Interviewer: The target is the hydrogenase maturation protease from Campylobacterales.

Target sequence: MRVLVLGIGNVMFGDEGVGVHFVKMMDRNYKFSPKNGDKFDSSNLSGKFRSSNLDVANSNLSSDLARSDGSKFNADGANLELKFIDGGTLAMALTPVIAWADALIVADCISAEGGETGDVYFFGYEQMPPAVSWNGSAHEVEMLETLRLMELAGDLPRTKILGIVPKRIEPMSFELSAQAQEGANLMEKTLLNELSQLGFNYEKIANFSVSDIALEFSKKGAI

Starting minibinder: MKADFAFLSEEELSEYIARQNLEEMEYDYGYFRRMLAIDGLSPEAREILRRIVDRYEERLREVRR

Predicted structure:
Amino acid sequence: MRVLVLGIGNVMFGDEGVGVHFVKMMDRNYKFSPKNGDKFDSSNLSGKFRSSNLDVANSNLSSDLARSDGSKFNADGANLELKFIDGGTLAMALTPVIAWADALIVADCISAEGGETGDVYFFGYEQMPPAVSWNGSAHEVEMLETLRLMELAGDLPRTKILGIVPKRIEPMSFELSAQAQEGANLMEKTLLNELSQLGFNYEKIANFSVSDIALEFSKKGAI
Amino acid sequence: MKADFAFLSEEELSEYIARQNLEEMEYDYGYFRRMLAIDGLSPEAREILRRIVDRYEERLREVRR
């Protein structure tokens, strides 16, 4: 089973880049491996539309390698593979990469009626909550259109959305709101629970925040 | 959102294609050509796919020169 975690967003628009920064943070903080008899130690209570009670740990990020060897994680003879991709705003241009996956998790911004900045939602693409809309920015609209196109083509993997309500701010800011930073902690717990259910173990190997990643990106070319 | 055409950054797309080898470019080009042929595309999806296909055609011509 091939799993893709795709970060979508514009890092130059504050919280609207959080999906991208989140995927990078997860890759840096965790080492993933196929389950090999590890126990359920997580008290995973939420797979609901709003995740407020989730537990966490571990990473690896891989760039746009869906067409490469792709064999990072194998388990149970089922060829269990995991990729993390910084998609930026390239959603429709990434359809061949998305089509590689059997399971897709999209980390992006959403809008939610009655939701507050930093609120986190986790839902299946076909089961989008009525209060949720995925159209608050250009990259959100393009990502939704990309999934619709792949559904029409018959190439759409099983897709879940890991959505966060952003603070909408002026362009040319790399800084994340405090609420988005707190929301990313909930996203982390949610993703680790999902990946564990998909057959991955994880080990936390670093403790970067999503803001640490965003700061690093704002210095672009910092070596 | 207001303008669908603002969704696809030409610079971001060009950078993405520039990182691909010839085999990857030919695979993706073929994939997008097949998607462009799908009945029932929205006008917005068709326009974006056309732009993607045109960028691949341009890049493939450059690489094969």
């Amino acid at each position: 089973m091939r799993v893709l975690v795709l970060g979508i967003g514009n890092v130059m628009f504050g919280d609207e880049g959080v999906g991208v920064h989140f995927v990078k943070m997860m890759d840096r903080n965790y080492k993933f491996s196929p389950k090999n008899g590890d126990k359920f130690d997580s008290s995973n209570l939420s797979g609901k539309f709003r995740s407020s009670n989730l537990d966490v740990a571990n990473s690896n990020l891989s760039s746009d390698l869906a067409r490469s060897d792709g064999s990072k994680f194998n388990a149970d003879g089922a060829n269990l593979e995991l990729k993390f991709i910084d998609g930026g705003t390239l959603a429709m241009a990434l359809t061949p990469v998305i089509a590689w996956a059997d399971a897709l998790i999209v980390a992006d911004c959403i809008s939610a009626e009655g939701g507050e900045t930093g609120d986190v939602y986790f839902f299946g693409y076909e089961q989008m909550p009525p209060a949720v809309s995925w159209n608050g920015s250009a990259h959100e609209v393009e990502m939704l259109e990309t999934l619709r196109l792949m559904e029409l083509a018959g190439d759409l993997p099983r897709t879940k959305i890991l959505g966060i309500v952003p603070k909408r701010i002026e362009p040319m800011s790399f800084e994340l709101s405090a609420q988005a930073q707190e929301g990313a902690n909930l996203m982390e717990k949610t993703l680790l629970n999902e990946l564990s259910q998909l057959g991955f173990n994880y080990e936390k190997i670093a403790n970067f925040s999503v803001s640490d990643i965003a700061l690093e990106f704002s210095k672009k070319g910092a070596i | 959102m207001k303008a669908d055409f603002a969704f696809l950054s030409e610079e971001e797309l060009s950078e993405y294609i520039a990182r691909q080898n010839l085999e990857e470019m030919e695979y993706d080009y073929g994939y997008f050509r097949r998607m462009l042929a799908i009945d029932g595309l929205s006008p917005e999806a068709r326009e974006i796919l056309r732009r993607i296909v045109d960028r691949y055609e341009e890049r493939l011509r450059e690489v094969r020169r």

Designer: All structures and binding outcomes here are computed predictions, not laboratory measurements.

Interviewer: What does M35→I do, in the binder's second helix?

Designer: Predicted affinity is much lower. M35 rests against target T95, L149 and M150, whereas the mutant has no reliable placement on the target. Isoleucine is also hydrophobic, but shorter and branched near the backbone, so this patch probably needs methionine's flexible reach.

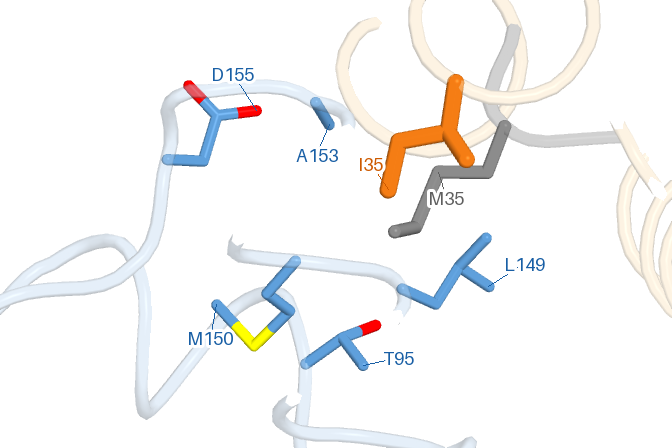
M35→I beside target T95, L149 and M150, with the old side chain gray, the new one orange and target residues blue. The close-ups each come from a single predicted structure, whose polar contacts are dashed; the text follows the consensus of the predictions, so the two can differ.

Interviewer: And D39→Y, in the following loop?

Designer: It is predicted to bind far more weakly. D39 only grazes target L152, and the mutant finds no clear binding position. So faint a contact explains little; perhaps the loop's shape depends on a small polar residue.

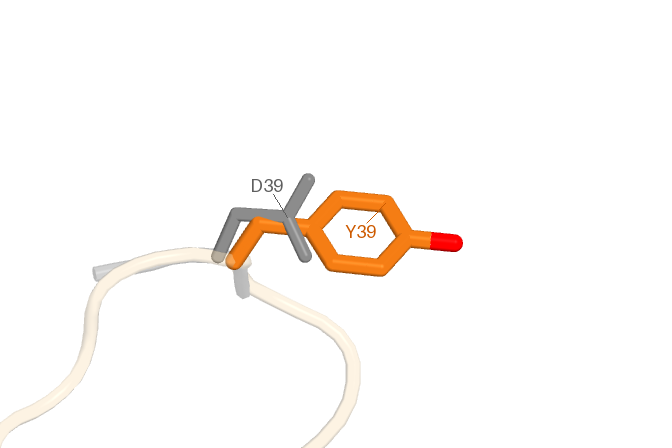
D39→Y laid onto the earlier design's pose, with no target residue close enough to draw.

Interviewer: What about L41→M/L49→F?

Designer: Predicted affinity is about the same. Loop residue 41 goes from brushing target L149 and L152 to leaning on L149. In helix 3, F49 keeps leucine's contacts with target M92 and L149 and adds T95. The binder shifts and its M35 loses T95, so the gains may simply be offset. The starting design remains the current lead.

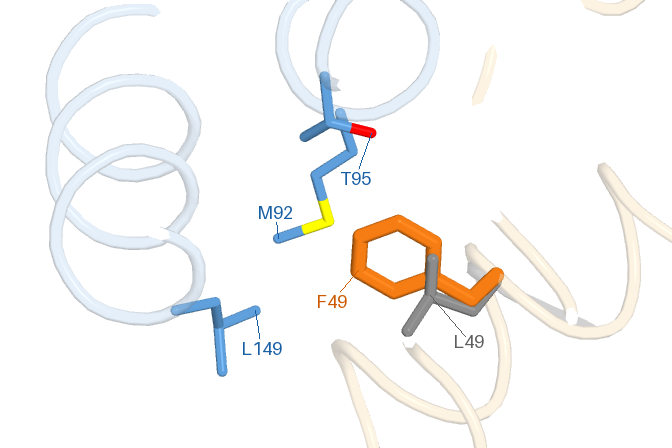
L49→F with target M92, T95 and L149, the old binder laid onto the new pose.

Interviewer: How does E24→K/F32→I fare, in helix 2?

Designer: The pair is expected to reduce affinity sharply, and the binder's placement becomes uncertain. E24 has no steady target contact here, while F32 covers target A93 and P96. Losing a broad ring against proline could be costly, but so could the charge reversal at 24.

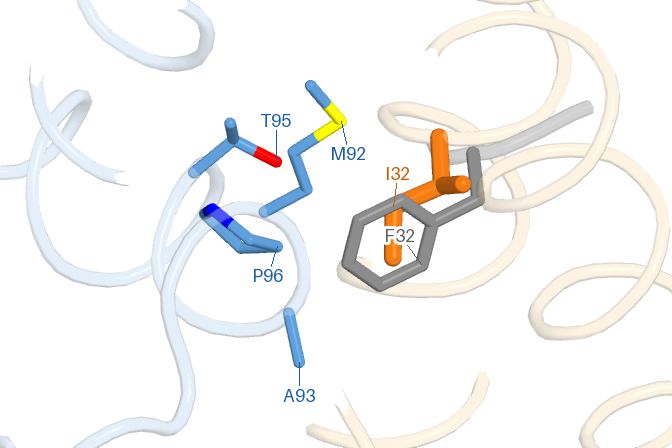
F32→I near target M92, A93, T95 and P96.

Interviewer: And D28→P/Y31→F, in the same helix?

Designer: This mutant is predicted to bind much more weakly, with no dependable pose. D28 touches target P96, while Y31 lies across target T95, P96 and A99 and hydrogen-bonds to D155. Phenylalanine lacks the hydroxyl for that bond, and proline can disrupt a helix. Either could be responsible.

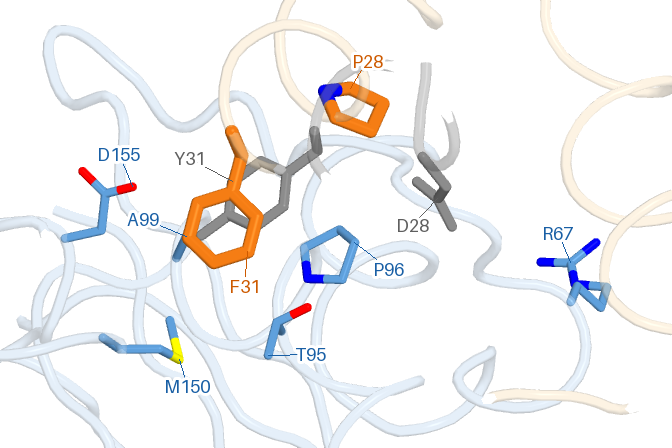
D28→P/Y31→F with target T95, P96, A99 and D155.

Interviewer: What happens with M1→S/Y16→M?

Designer: Predicted affinity is far lower, and no convincing complex emerges. The binder's terminal M1 contacts target S137 and V141, and Y16, in helix 1, meets target L90 and L94. Both swaps shrink a side chain that covers hydrophobic surface, which may explain the loss.

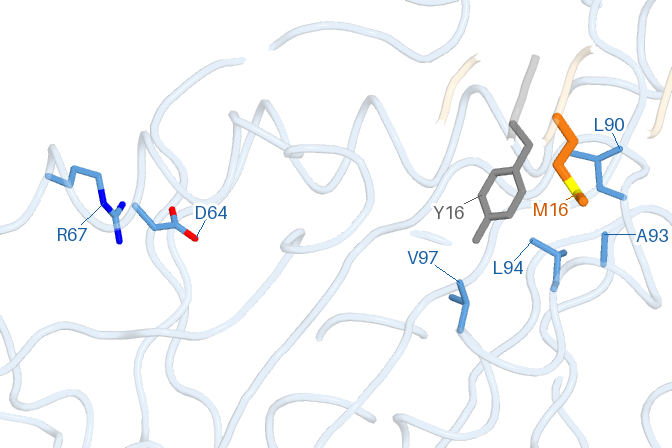
Y16→M near target L90, A93, L94 and V97.

Interviewer: What about E44→Y, in helix 3?

Designer: That is expected to enhance affinity. E44 makes no lasting target contact, but Y44 settles against target M92 and E145 and hydrogen-bonds to E142. Tyrosine offers a ring for the methionine and a hydrogen-bond donor for the glutamate. Removing a negative charge near acidic residues may also help. This becomes the current lead.

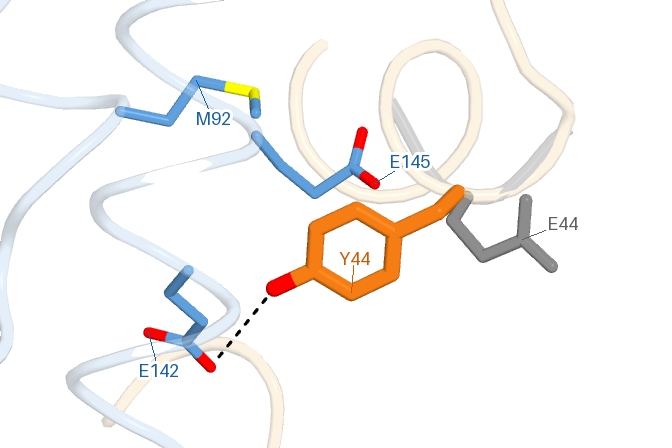
E44→Y with target M92, E142 and E145, the old binder laid onto the new pose.

Interviewer: And S42→T, in the loop before that helix?

Designer: Predicted affinity is essentially unchanged. S42 just skims target E145, and threonine has no steady partner. Little seems at stake in the extra methyl group, and serine stays.

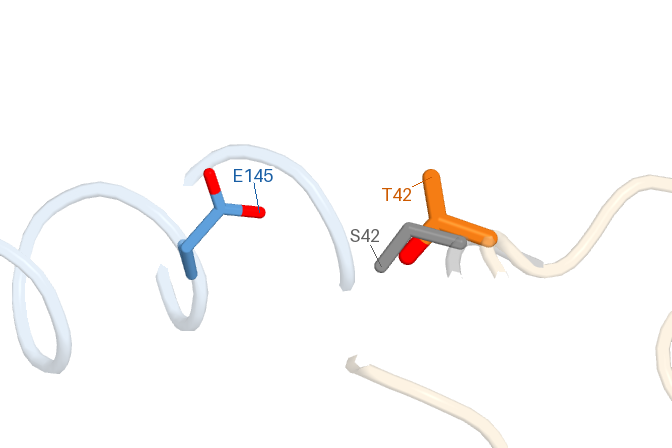
S42→T beside target E145.

Interviewer: What does E23→G/I52→K do?

Designer: It is predicted to bind far more weakly, and the model cannot place it with confidence. I52, in helix 3, nestles against target M92 and A93, a nonpolar site that probably suits lysine's charge poorly. E23 has no stable target contact, but glycine could loosen helix 2.

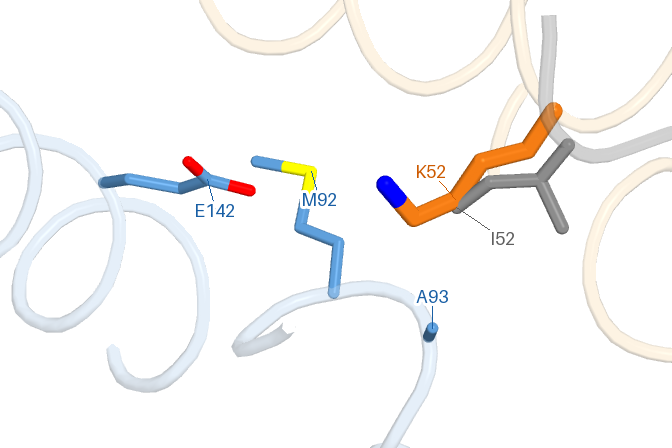
I52→K near target M92, A93 and E142.

Interviewer: And E23→Q alone?

Designer: Predicted affinity is lower. Neither side chain holds a target contact, and binder S42 even gains a hydrogen bond to target E145, so the contacts don't explain the decline. E23 stays.

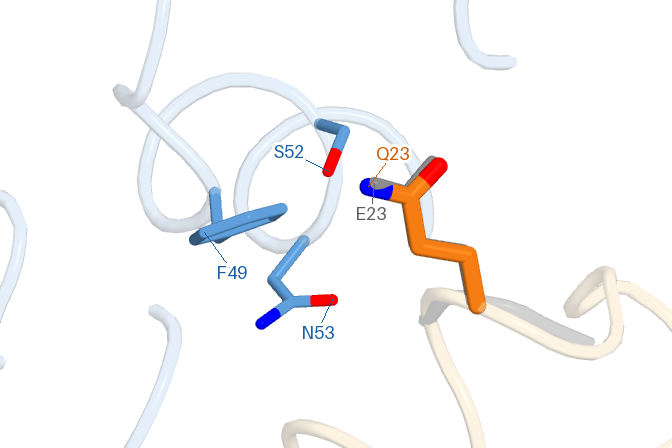
E23→Q with target F49, S52 and N53.

Interviewer: What about its neighbour, E24→N?

Designer: That is expected to reduce affinity greatly. In the current lead, E24 lies against target R50. Asparagine loses that contact and the binder shifts. Glutamate's length and negative charge plausibly suit the arginine.

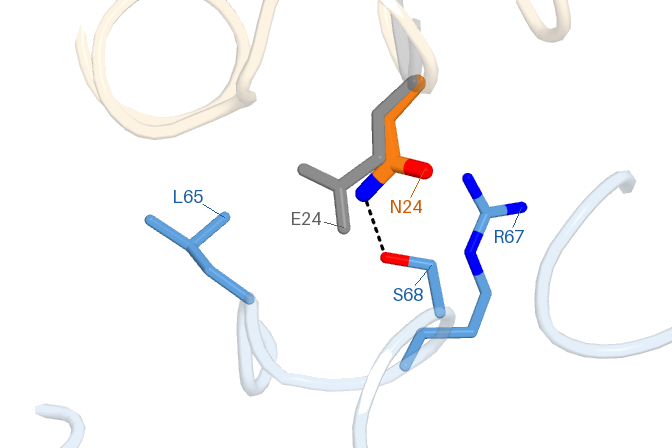
E24→N with target L65, R67 and S68, the old binder laid onto the new pose.

Interviewer: How does L8→V/E12→W turn out?

Designer: It is predicted to bind about as tightly as the current lead. Loop residue 8 trades glancing contacts with target L90 and E142 for one with T89. In helix 1, E12 hydrogen-bonds to target T89 and touches L90. W12 instead bonds to target A57's backbone and spreads over A57, N58, S59, L90, A93 and L94.

The pose shifts: binder Y16 loses target L90, while S42 gains a hydrogen bond to target E145 and Y44 leans on E142. The wider contact may only compensate for what is lost, and neither swap is kept.

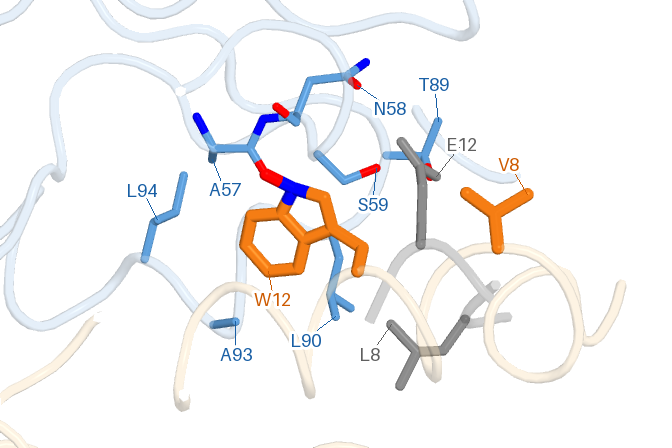
L8→V/E12→W with target A57, N58, S59, T89, L90, A93 and L94.

Interviewer: And F5→Y/A45→H?

Designer: Predicted affinity is higher, making this the current lead. In the opening loop, Y5 keeps phenylalanine's contact with target V141 and adds A138. In helix 3, A45 scarcely reaches target M92, whereas H45 fits against M92, R148 and L149 and hydrogen-bonds to E145's side chain and backbone. A polar ring seems suited to this mixed surface, though the swaps' contributions can't be separated. Binder L8 also replaces E12 against target L90.

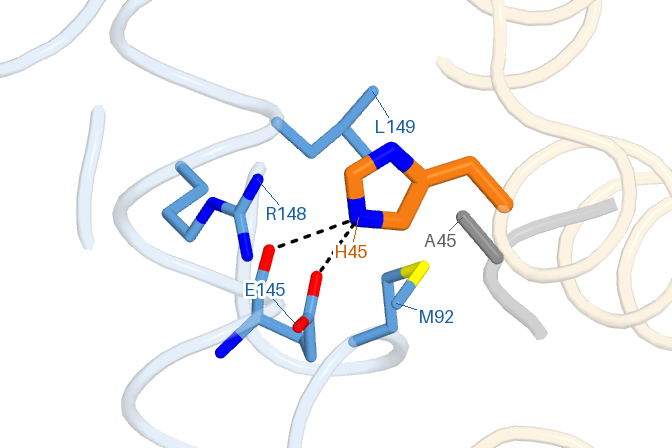
A45→H with target M92, E145, R148 and L149.

Interviewer: What about Y5→M/L49→A?

Designer: Expect much weaker predicted binding, with no settled pose. Y5 rests on target A138 and V141, and L49 on target L149. Alanine may leave a gap that leucine or phenylalanine can fill, but losing the ring at 5 could matter too.

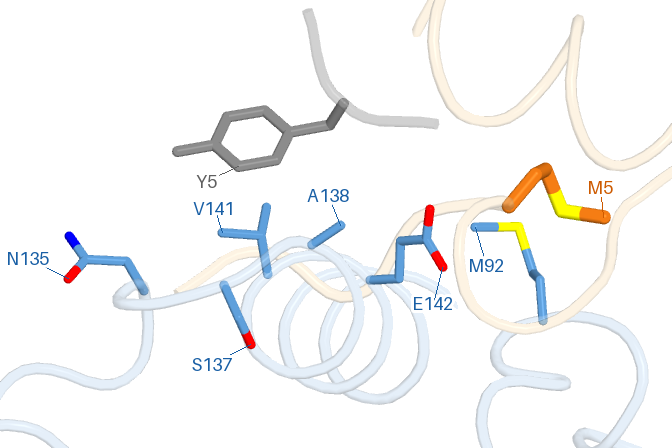
Y5→M near target A138 and V141, the variant laid onto the earlier design's pose.

Interviewer: And H45→L?

Designer: Predicted affinity is far lower. Leucine still touches target M92, E145 and L149, but loses R148 and the hydrogen bonds to E145. Binder F7's backbone bond to target E142 also goes, while F32 gains target T95 and M35 gains A153. This single swap suggests that histidine's polar interactions matter beyond filling space.

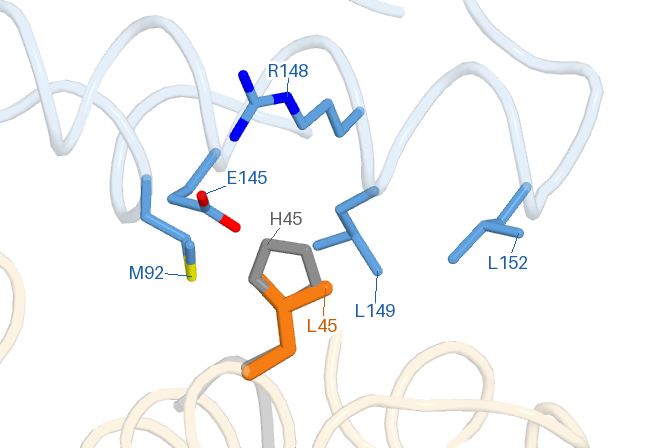
H45→L with target M92, E145, R148, L149 and L152.

Interviewer: What does F7→G/S9→P do, in the opening loop?

Designer: The mutant is predicted to bind more tightly and becomes the current lead. G7 only brushes target E142, losing F7's backbone hydrogen bond. P9 lightly touches target T89 and L90, where serine had no steady contact. Binder L8 leaves L90, while E12 regains contact with T89 and L90 and a bond to T89's backbone. Flexible glycine and rigid proline may together reshape the loop to seat helix 1 better.

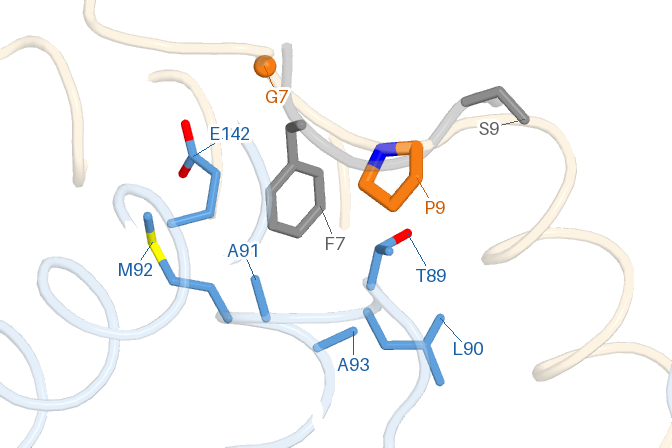
F7→G/S9→P with target T89, L90 and E142.

Interviewer: And Y16→S/E24→I?

Designer: These are expected to reduce affinity substantially. Y16 now lies against target N53 and L90, while serine barely reaches N53. E24 contacts target R50 and S51, hydrogen-bonding to S51's side chain and backbone; isoleucine keeps only the R50 contact. Binder E12 also loses its packing and backbone bond with target T89, and Y44 loses target M92. Both swaps remove interactions, so neither can be singled out.

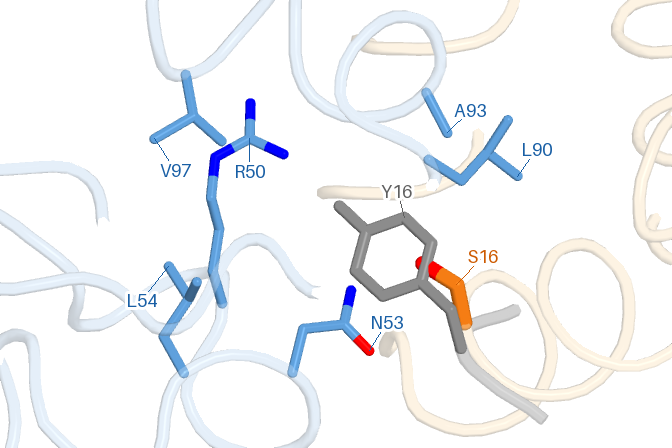
Y16→S near target R50, N53, L54 and L90.

Interviewer: Which design comes out best overall?

Designer: The one carrying F5→Y/F7→G/S9→P/E44→Y/A45→H. Its predicted affinity is far higher than the starting design's, and its interface is modelled with confidence.

Final sequence: MKADYAGLPEEELSEYIARQNLEEMEYDYGYFRRMLAIDGLSPYHREILRRIVDRYEERLREVRR

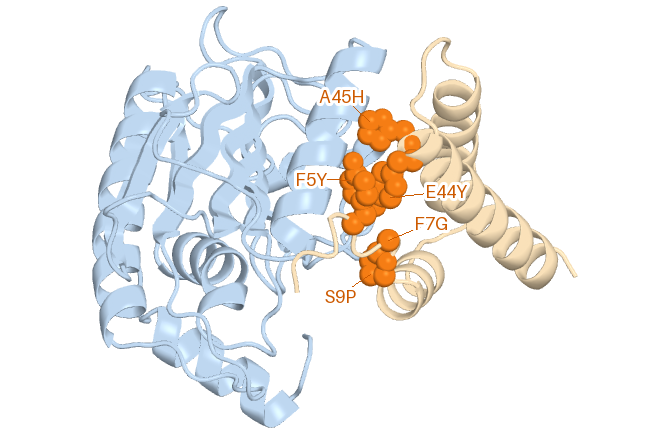
The final complex, with the target pale blue, the binder pale orange and side chains that differ from the start as orange spheres.

Interviewer: So what does this target want from a binder?

Designer: The predictions favor hydrophobic cover for target M92, A93, P96, L149, L152 and A153, supplied by binder F32, M35, I38, I48, L49 and I52. Shape appears to matter, with methionine preferred over isoleucine at 35.

Around that patch, they favor rings that also hydrogen-bond: binder Y31 to target D155, Y44 to E142 and H45 to E145. Binder Y16 covers target N53 and L90. Acidic side chains suit the target's loops, with binder E12 bonding to T89, E24 bonding to S51 and D28 forming a salt bridge with R50. In the binder's opening loop, G7 and P9 are favored as a pair, and A6 rather than Y5 ends up against target A138.

The predictions argue against leucine at binder position 45, tyrosine at 39, and replacing E23 or E24. Less certainly, since the evidence comes from paired swaps, they discourage shrinking Y16, F32 or L49, removing Y31's hydroxyl, putting proline at 28, or placing a charge at 52.